The starting design is a nanobody that sits against a mostly helical surface of the bacterial protein YeeF.

Starting nanobody: QVQLQESGGGLVQPGGSLRLSCAASGFTFSIKFMYWVRQAPEKGLEWVSTISASGGIAYYKDSVKGRFTVSRDNAKNTLYLQMNSLKPEDAAQYYCARENDNIGIYNAFAYRGQGTQVTVSS

YeeF target: MGWSFPKGGGEINGRNYSQHALERMAPDTPEVKATLTSRAIKKAEKLGYKPQIKEFSDFIKKYVDPRNIPPSVIEDAIMNTKKTPGNRSGTYVHETKDVKVIINEAGDVITVIPK

Co-folded model of the target and the binder:
């Protein structure tokens, strides 16, 4: 209901989350969908996608993907698994059967990938 | 102060058409994305459509795509929803809403009108 995903990301219980992570964690409500759709359209325009082409609609569908992942699931993954190196320098992966969580060296959540 | 006023609802038969309007004031209409949302009795709000600030990009809930067309006239500060091939499941109170760029304290539909009723009956 009152899920917050400000531009630039935010903090939950002392841990920083990227905007992208918060958008993916968001509940699948009409309010979230409307907001993410507006953000996706604006980002697609900045990337140069024309609205008539398939890449535009594919981008919108991929971006607007709220998965209703509570912060407690993210904390469980981080606190209760061993991290492994991520694909980018300075990133690490915590993985459970339910989620893959990407963090930086400071422990900020960069990306959340539901399984 | 943001003001939105919907109109154009009514009673139609299945397969009929209606055109909803939304008059906007109290903000710079031409720079804001706008939404149509609806609420059926005893149900929550449902997102229907989004239109970009220029009106050049529109996006729809799958169940209304091809039947509904959202448009805007920025010179008249007015948003429209053309609804064709109406079905009983489209019956609802329809609201126009202005995007909320920061939803920390406010929900995404905090800026909406009183709504206009669309009733579809045989």
């Amino acid at each position: 209901m009152g899920w917050s995903f400000p531009k630039g990301g935010g903090e939950i219980n002392g841990r920083n989350y990227s905007q992208h992570a918060l958008e993916r964690m968001a509940p699948d409500t009409p309010e979230v969908k409307a907001t993410l759709t507006s953000r996706a359209i604006k980002k697609a325009e900045k990337l140069g996608y024309k609205p008539q082409i398939k890449e535009f609609s594919d981008f919108i569908k991929k971006y607007v993907d709220p998965r209703n992942i509570p912060p407690s699931v993210i904390e469980d993954a981080i606190m209760n698994t061993k991290k492994t190196p991520g694909n980018r320098s300075g990133t690490y992966v915590h993985e459970t059967k339910d989620v893959k969580v990407i963090i930086n060296e400071a422990g900020d959540v960069i990306t959340v990938i539901p399984k | 102060q943001v003001q939105l006023q919907e109109s154009g609802g009514g009673l139609v038969q299945p397969g009929g058409s209606l055109r909803l309007s939304c008059a906007a004031s109290g903000f710079t209409f031409s720079i804001k994305f706008m939404y149509w949302v609806r609420q059926a009795p005893e149900k929550g709000l449902e997102w229907v459509s989004t239109i970009s600030a220029s009106g050049g990009i529109a996006y729809y809930k799958d169940s209304v795509k091809g039947r509904f067309t959202v448009s805007r006239d920025n010179a008249k500060n007015t948003l429209y929803l053309q609804m064709n091939s109406l079905k009983p499941e489209d019956a609802a109170q329809y609201y126009c809403a202005r995007e909320n760029d920061n939803i920390g304290i406010y929900n995404a539909f905090a800026y909406r009108g009183q709504g206009t009723q669309v009733t579809v009956s045989s």

All structures and outcomes here are computed predictions, and none has been checked by experiment. Residues are numbered sequentially along each chain, not by an antibody scheme.

In the binder's CDR1, F33 rests against target S38, I41 and K42, while Y35 hydrogen-bonds to target S38 and the backbone of A34. Framework W47 covers target P30 and A34. In CDR2, T50 and Y59 meet target T37, and I57 lies among target I41, E45, P51 and F56. In CDR3, E99 forms a salt bridge with target K42, A108 touches target E31, and F109 lies against target P30, E31 and A34. This is the first working design, and each trial modifies the working design of the moment.

Could I103->F weaken the interaction with the target? Unlikely; predicted binding stays similar. In CDR3, the isoleucine only grazes target W3 and F5, whereas the phenylalanine rests against P6. Aromatic rings often pair well with proline, but this contact brings no clear advantage, and the working design is unchanged.

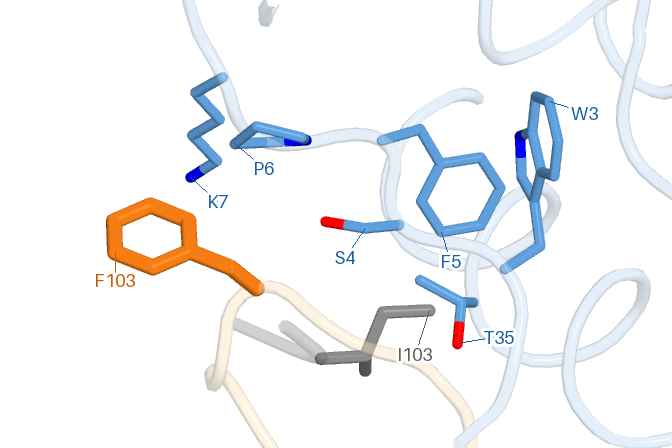
I103->F near target W3, F5 and P6, with the old side chain gray, the new one orange and target residues blue. In every panel, a dashed line is a polar contact in that particular model; the text goes by what most predictions agree on, which may be fewer bonds.

Can I order E99->L without worrying about losing binding? No, predicted binding drops sharply. Binder E99 pairs its negative charge with target K42, which leucine cannot do, and the variant has no reliable placement on the target. Since this substitution comes alone, it suggests that the salt bridge is an important anchor. E99 stays.

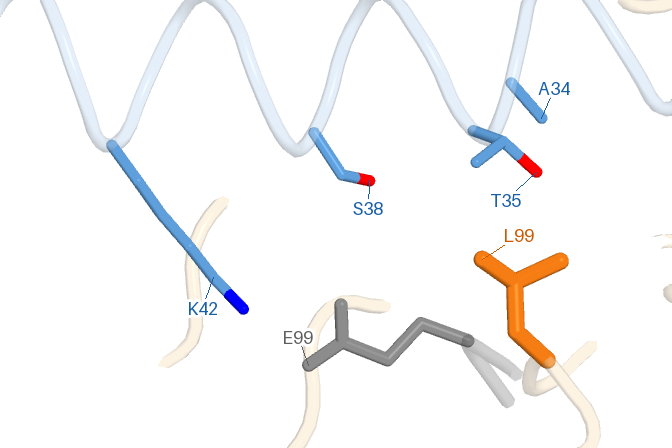
E99->L beside target S38 and K42.

Can the variant with G104->Y and F109->H out-bind the working design? No, the prediction is a tie. Binder position 104 skims target S4 as glycine, and S4 and P6 as tyrosine. Histidine gives up the hold of F109 on target P30, E31 and A34, and binder Y35 loses its hydrogen bonds. Meanwhile, binder I103 gains a backbone-to-backbone hydrogen bond with target F5. Gains and losses may cancel, and neither substitution is kept.

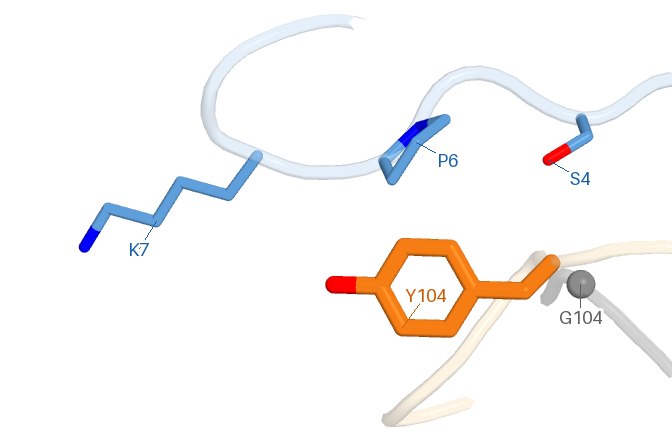
G104->Y near target S4, P6 and K7.

Does combining D101->W with F109->H sacrifice binding strength? Yes, a great deal of predicted strength is lost. Beforehand, binder D101 only brushes target K42, and F109 covers target P30, E31 and A34. Afterward, the binding arrangement is too uncertain to read. F109->H is tolerated in the previous pairing, so suspicion falls on replacing a small acid with bulky tryptophan near a lysine, although that change is not tested alone. Both are dropped.

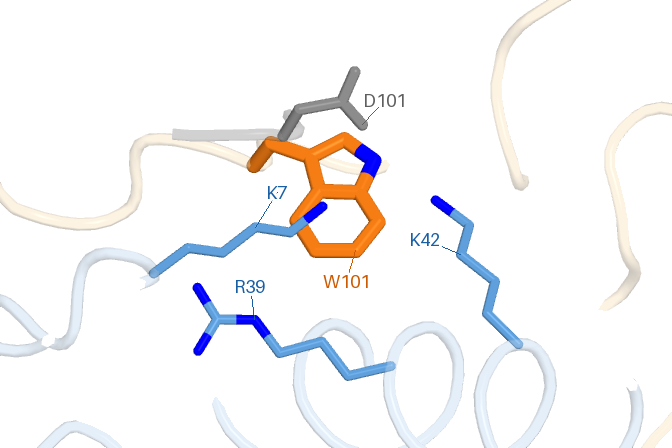
D101->W near target K7, R39 and K42.

Do Y35->E and G104->A confer improved recognition of the target? No, predicted recognition is far worse. Binder Y35 lies on target A34 and hydrogen-bonds to its backbone and to S38, while binder G104 hardly meets the target. The variant finds no dependable fit. Putting a charge in place of the ring may be costly, as may restricting a flexible glycine, and the trial cannot separate these effects. Neither is adopted.

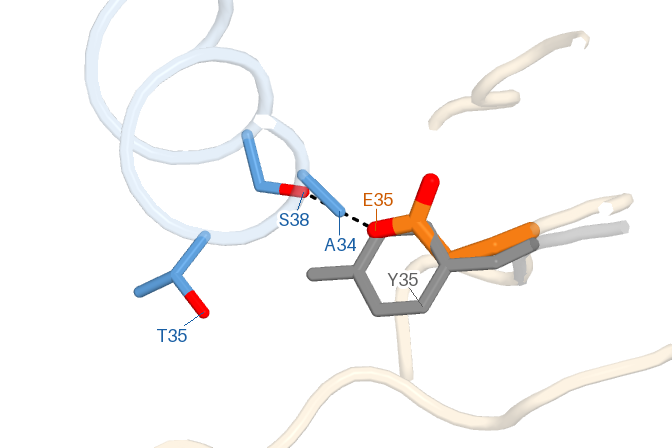
Y35->E beside target A34, T35 and S38.

What is the best estimate of whether I105->S strengthens, weakens or preserves binding? It strengthens it, by this prediction. The CDR3 isoleucine has no lasting target contact, whereas the serine's backbone hydrogen-bonds to target R39. Its neighbors also engage: I103 meets target K7, G104 pairs backbones with target F5, and Y106 meets target W3, although binder T50 lets go of target T37. A small polar residue plausibly lets the loop settle against the target's N-terminal segment. I105->S enters the working design.

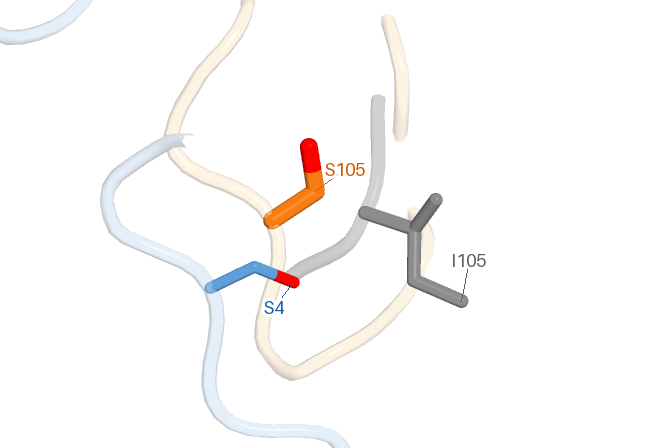
I105->S near target S4, with the old binder laid onto the new pose.

Could T50->K with A108->H weaken the interaction? Yes, it is predicted to weaken it greatly. In the working design, binder T50 lightly touches target S38 and I41, and binder A108 sits against target E31. The variant cannot be placed with confidence, so its contacts are unknown. Both replacements are larger and could crowd the target helix, but either might be responsible. The pair is set aside.

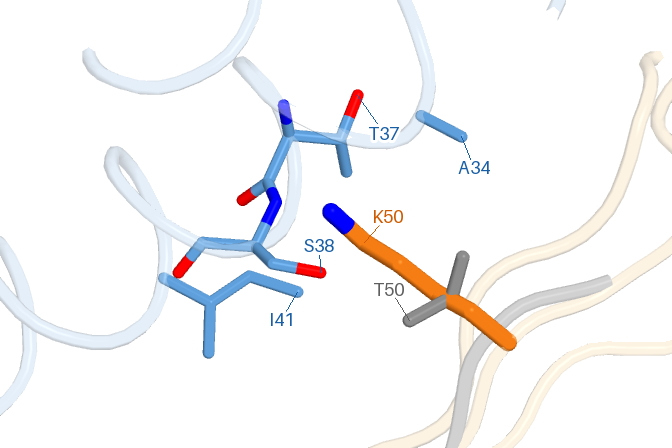
T50->K near target T37, S38 and I41, with the variant laid onto the earlier design's pose.

Can I order K32->Y with I57->Y without worrying about losing binding? Yes, binding is expected to improve. Binder Y57 keeps the isoleucine's contacts with target I41, E45, P51 and F56 and adds a hydrogen bond to the backbone of target Y49. Tyrosine suits such a site, offering a broad ring with a polar tip. Binder position 32 makes no stable contact either way, though an indirect contribution remains possible. Elsewhere, binder W47 and T50 gain packing, while the recently formed CDR3 contacts with target K7, F5 and R39 lapse. Both substitutions are carried forward.

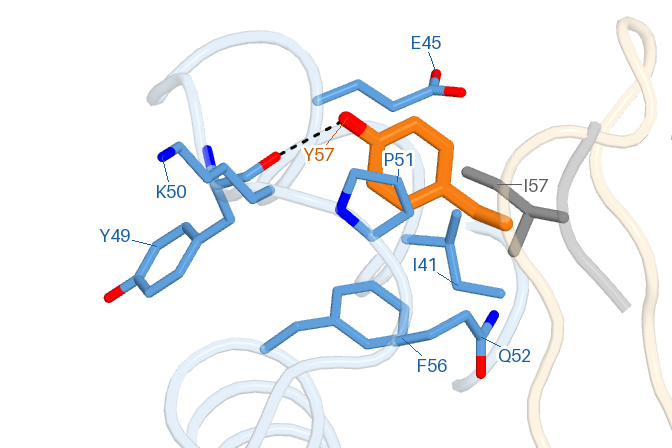
I57->Y among target I41, E45, Y49, P51 and F56.

Can the variant with I103->D and G104->N out-bind the working design? Yes, it is predicted to. Binder D103 retains the backbone pairing with target F5 and the contact with P6 that isoleucine now makes, so these do not seem to need a hydrophobic side chain. Binder N104 rests on target G2 and S4, replacing glycine's glancing contacts, and binder Y106 reaches target M1. A closer fit along the N-terminal segment may explain the gain. The pair joins the working design.

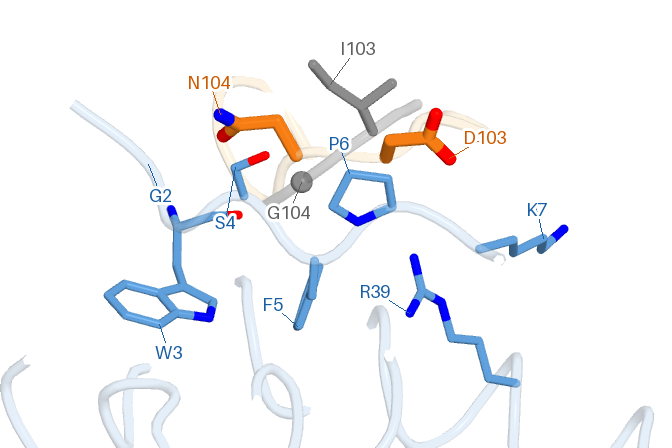
I103->D and G104->N along target G2, S4, F5 and P6.

Do S105->I and A108->P sacrifice binding strength? Yes, the predicted loss is large. Binder I105 keeps serine's backbone pairing with target W3 and its packing against F5, E31 and V32, but lacks the hydroxyl that also bonds to the W3 backbone. Proline, like alanine, touches target E31. Contacts with target G2 and M1 disappear, yet binder D103 gains a salt bridge to target R39 and N104 a hydrogen bond to target S4. These mixed changes do not explain so large a drop. S105 and A108 stay.

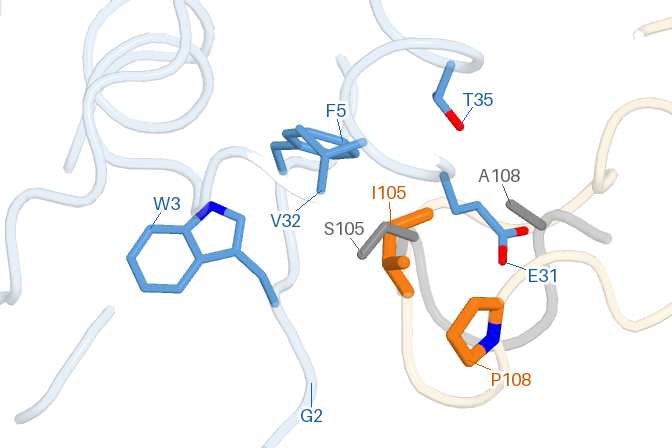
S105->I and A108->P near target W3, F5, E31 and V32.

Do F33->D and A108->R improve recognition of the target? No, modelled recognition worsens greatly. Binder D33 hydrogen-bonds to target S38 and forms a salt bridge with K42, but loses the ring's contact with I41. Binder R108 only grazes target E31, where alanine sits snugly. The nanobody shifts, breaking the bond from its Y35 to target A34 and detaching its D103 from target F5 and P6. The new polar bonds apparently cannot make up for the disturbed fit, and neither substitution is kept.

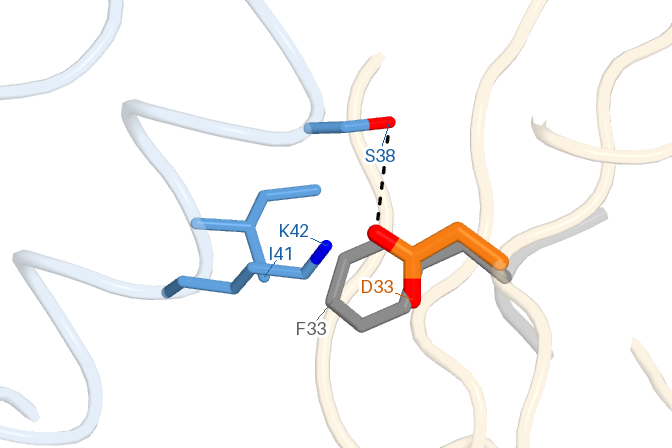
F33->D beside target S38, I41 and K42.

Is Y35->F with N102->Q expected to strengthen, weaken or preserve binding? It preserves it, by this estimate. Binder F35 still lies on target A34 but lacks tyrosine's hydrogen bonds. Binder position 102 goes from brushing target R39 to bonding with it through the backbone, while N104 and S105 lose packing against target G2 and F5, respectively. The ring at 35 may matter more than its hydroxyl, although Q102 could be compensating. The working design stands.

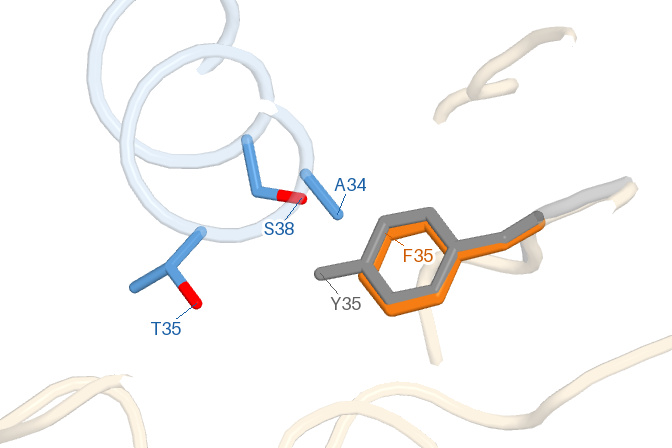
Y35->F beside target A34, T35 and S38.

Could A108->H with F109->N weaken the interaction? Yes, the prediction is weaker binding. Together, binder A108 and F109 cover target P30, E31 and A34, and neither replacement keeps a steady contact. Binder Y35 also loses its hydrogen bonds, and T50 leaves target I41. New contacts from binder L45 to target P30 and from Y106 to target G2 seem insufficient to offset the lost nonpolar packing. The pair is not retained.

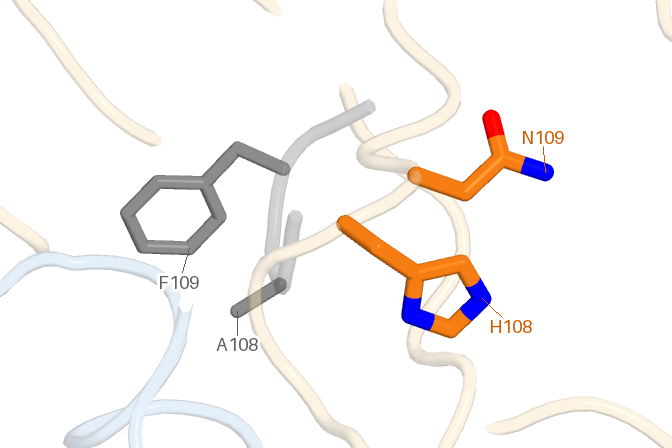
A108->H and F109->N, with the old binder laid onto the new pose and no target residue close enough to draw.

Can I order D103->K with N104->G without worrying about losing binding? No, binding is expected to drop. Binder K103 loses aspartate's contacts with target F5 and P6. Glycine trades asparagine's packing on target G2 and S4 for backbone hydrogen bonds to S4 and F5, and binder Y106 leaves target M1. Lysine may be unwelcome near the positive target residues K7 and R39, though its effect is not isolated. D103 and N104 remain.

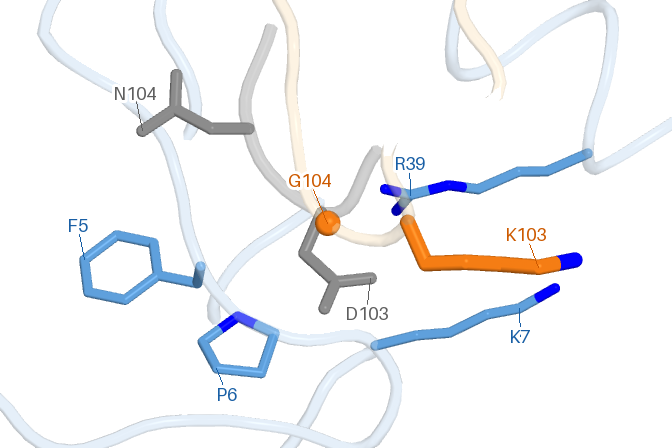
D103->K and N104->G near target F5, P6, K7 and R39, with the old binder laid onto the new pose.

Can the variant with Y35->F and Y106->Q out-bind the working design? No, they are predicted to be about level. Binder F35 again keeps the contact with target A34 without the hydrogen bonds. Binder Q106 gives up tyrosine's contact with target M1 and merely skims G2. Both the hydroxyl at 35 and the ring at 106 appear dispensable here, but the working design does not change.

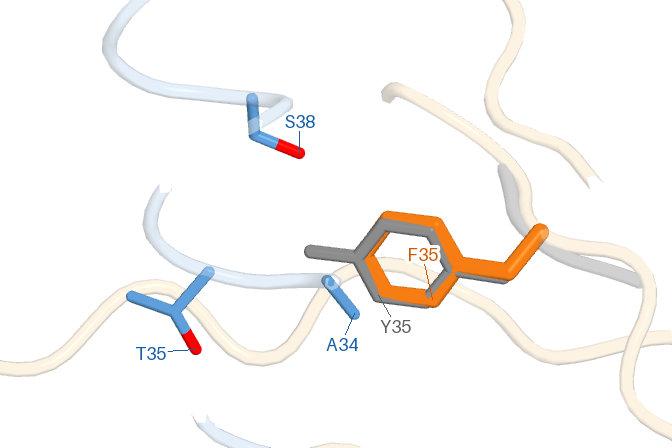
Y35->F near target A34, T35 and S38.

Does S105->F sacrifice binding strength? Yes, predicted strength falls. The phenylalanine lies against target W3 and F5, but loses serine's hydrogen bonds to W3 and its contacts with target E31 and V32. Binder N104 also slips off target G2. Together with the isoleucine results, this suggests that the site suits a small polar residue better than a bulky hydrophobic one. S105 stays.

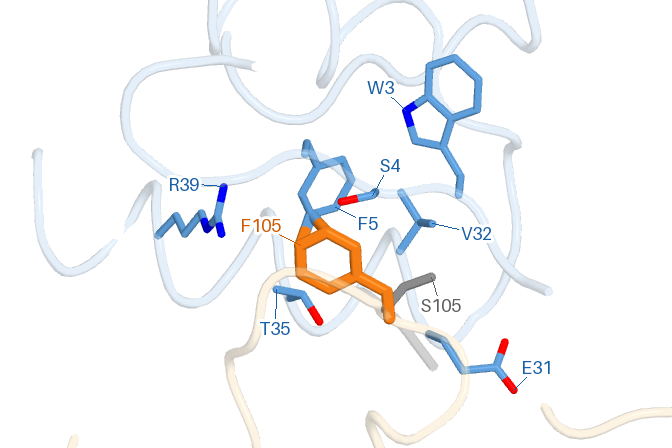
S105->F among target W3, F5, E31 and V32.

The best design overall carries K32->Y, I57->Y, I103->D, G104->N and I105->S. Its predicted binding is far better than that of the start, and its interface is modelled with confidence.

Its sequence: QVQLQESGGGLVQPGGSLRLSCAASGFTFSIYFMYWVRQAPEKGLEWVSTISASGGYAYYKDSVKGRFTVSRDNAKNTLYLQMNSLKPEDAAQYYCARENDNDNSYNAFAYRGQGTQVTVSS

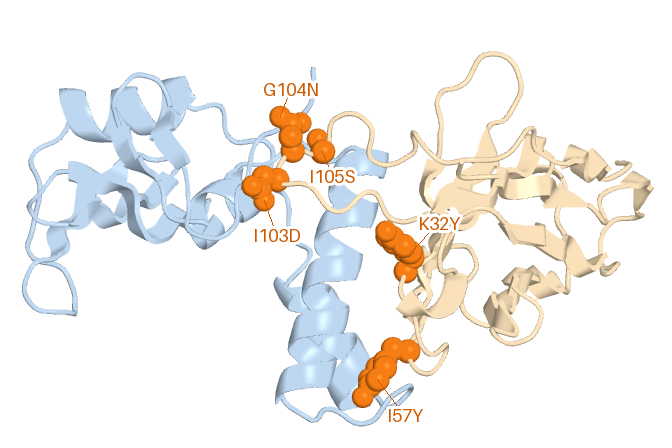
The whole final complex, with the target pale blue, the binder pale orange and side chains that differ from the start as orange spheres.

Against YeeF's helical surface, the predictions favor aromatic packing beside a charged anchor. That means an acid at binder position 99 facing target K42, with binder F33, W47, Y59 and F109 covering the surrounding surface, although histidine at 109 is tolerated in one pairing. Binder position 35 accepts tyrosine or phenylalanine. Tyrosine at 57, introduced together with Y32, combines packing with a bond to the target backbone.

Along the target's N-terminal segment, the predictions favor compact polar residues in CDR3. Serine at 105 has the clearest support, followed by the D103 and N104 pair, in a loop that pairs backbones with target W3 and F5. Binder D101 adds a salt bridge to target K7.

The clearest things to avoid are removing the charge at 99 and placing a large hydrophobic residue at 105. Paired substitutions also caution against acids at 33 or 35, lysine at 50 or 103, tryptophan at 101, and replacing the small alanine at 108.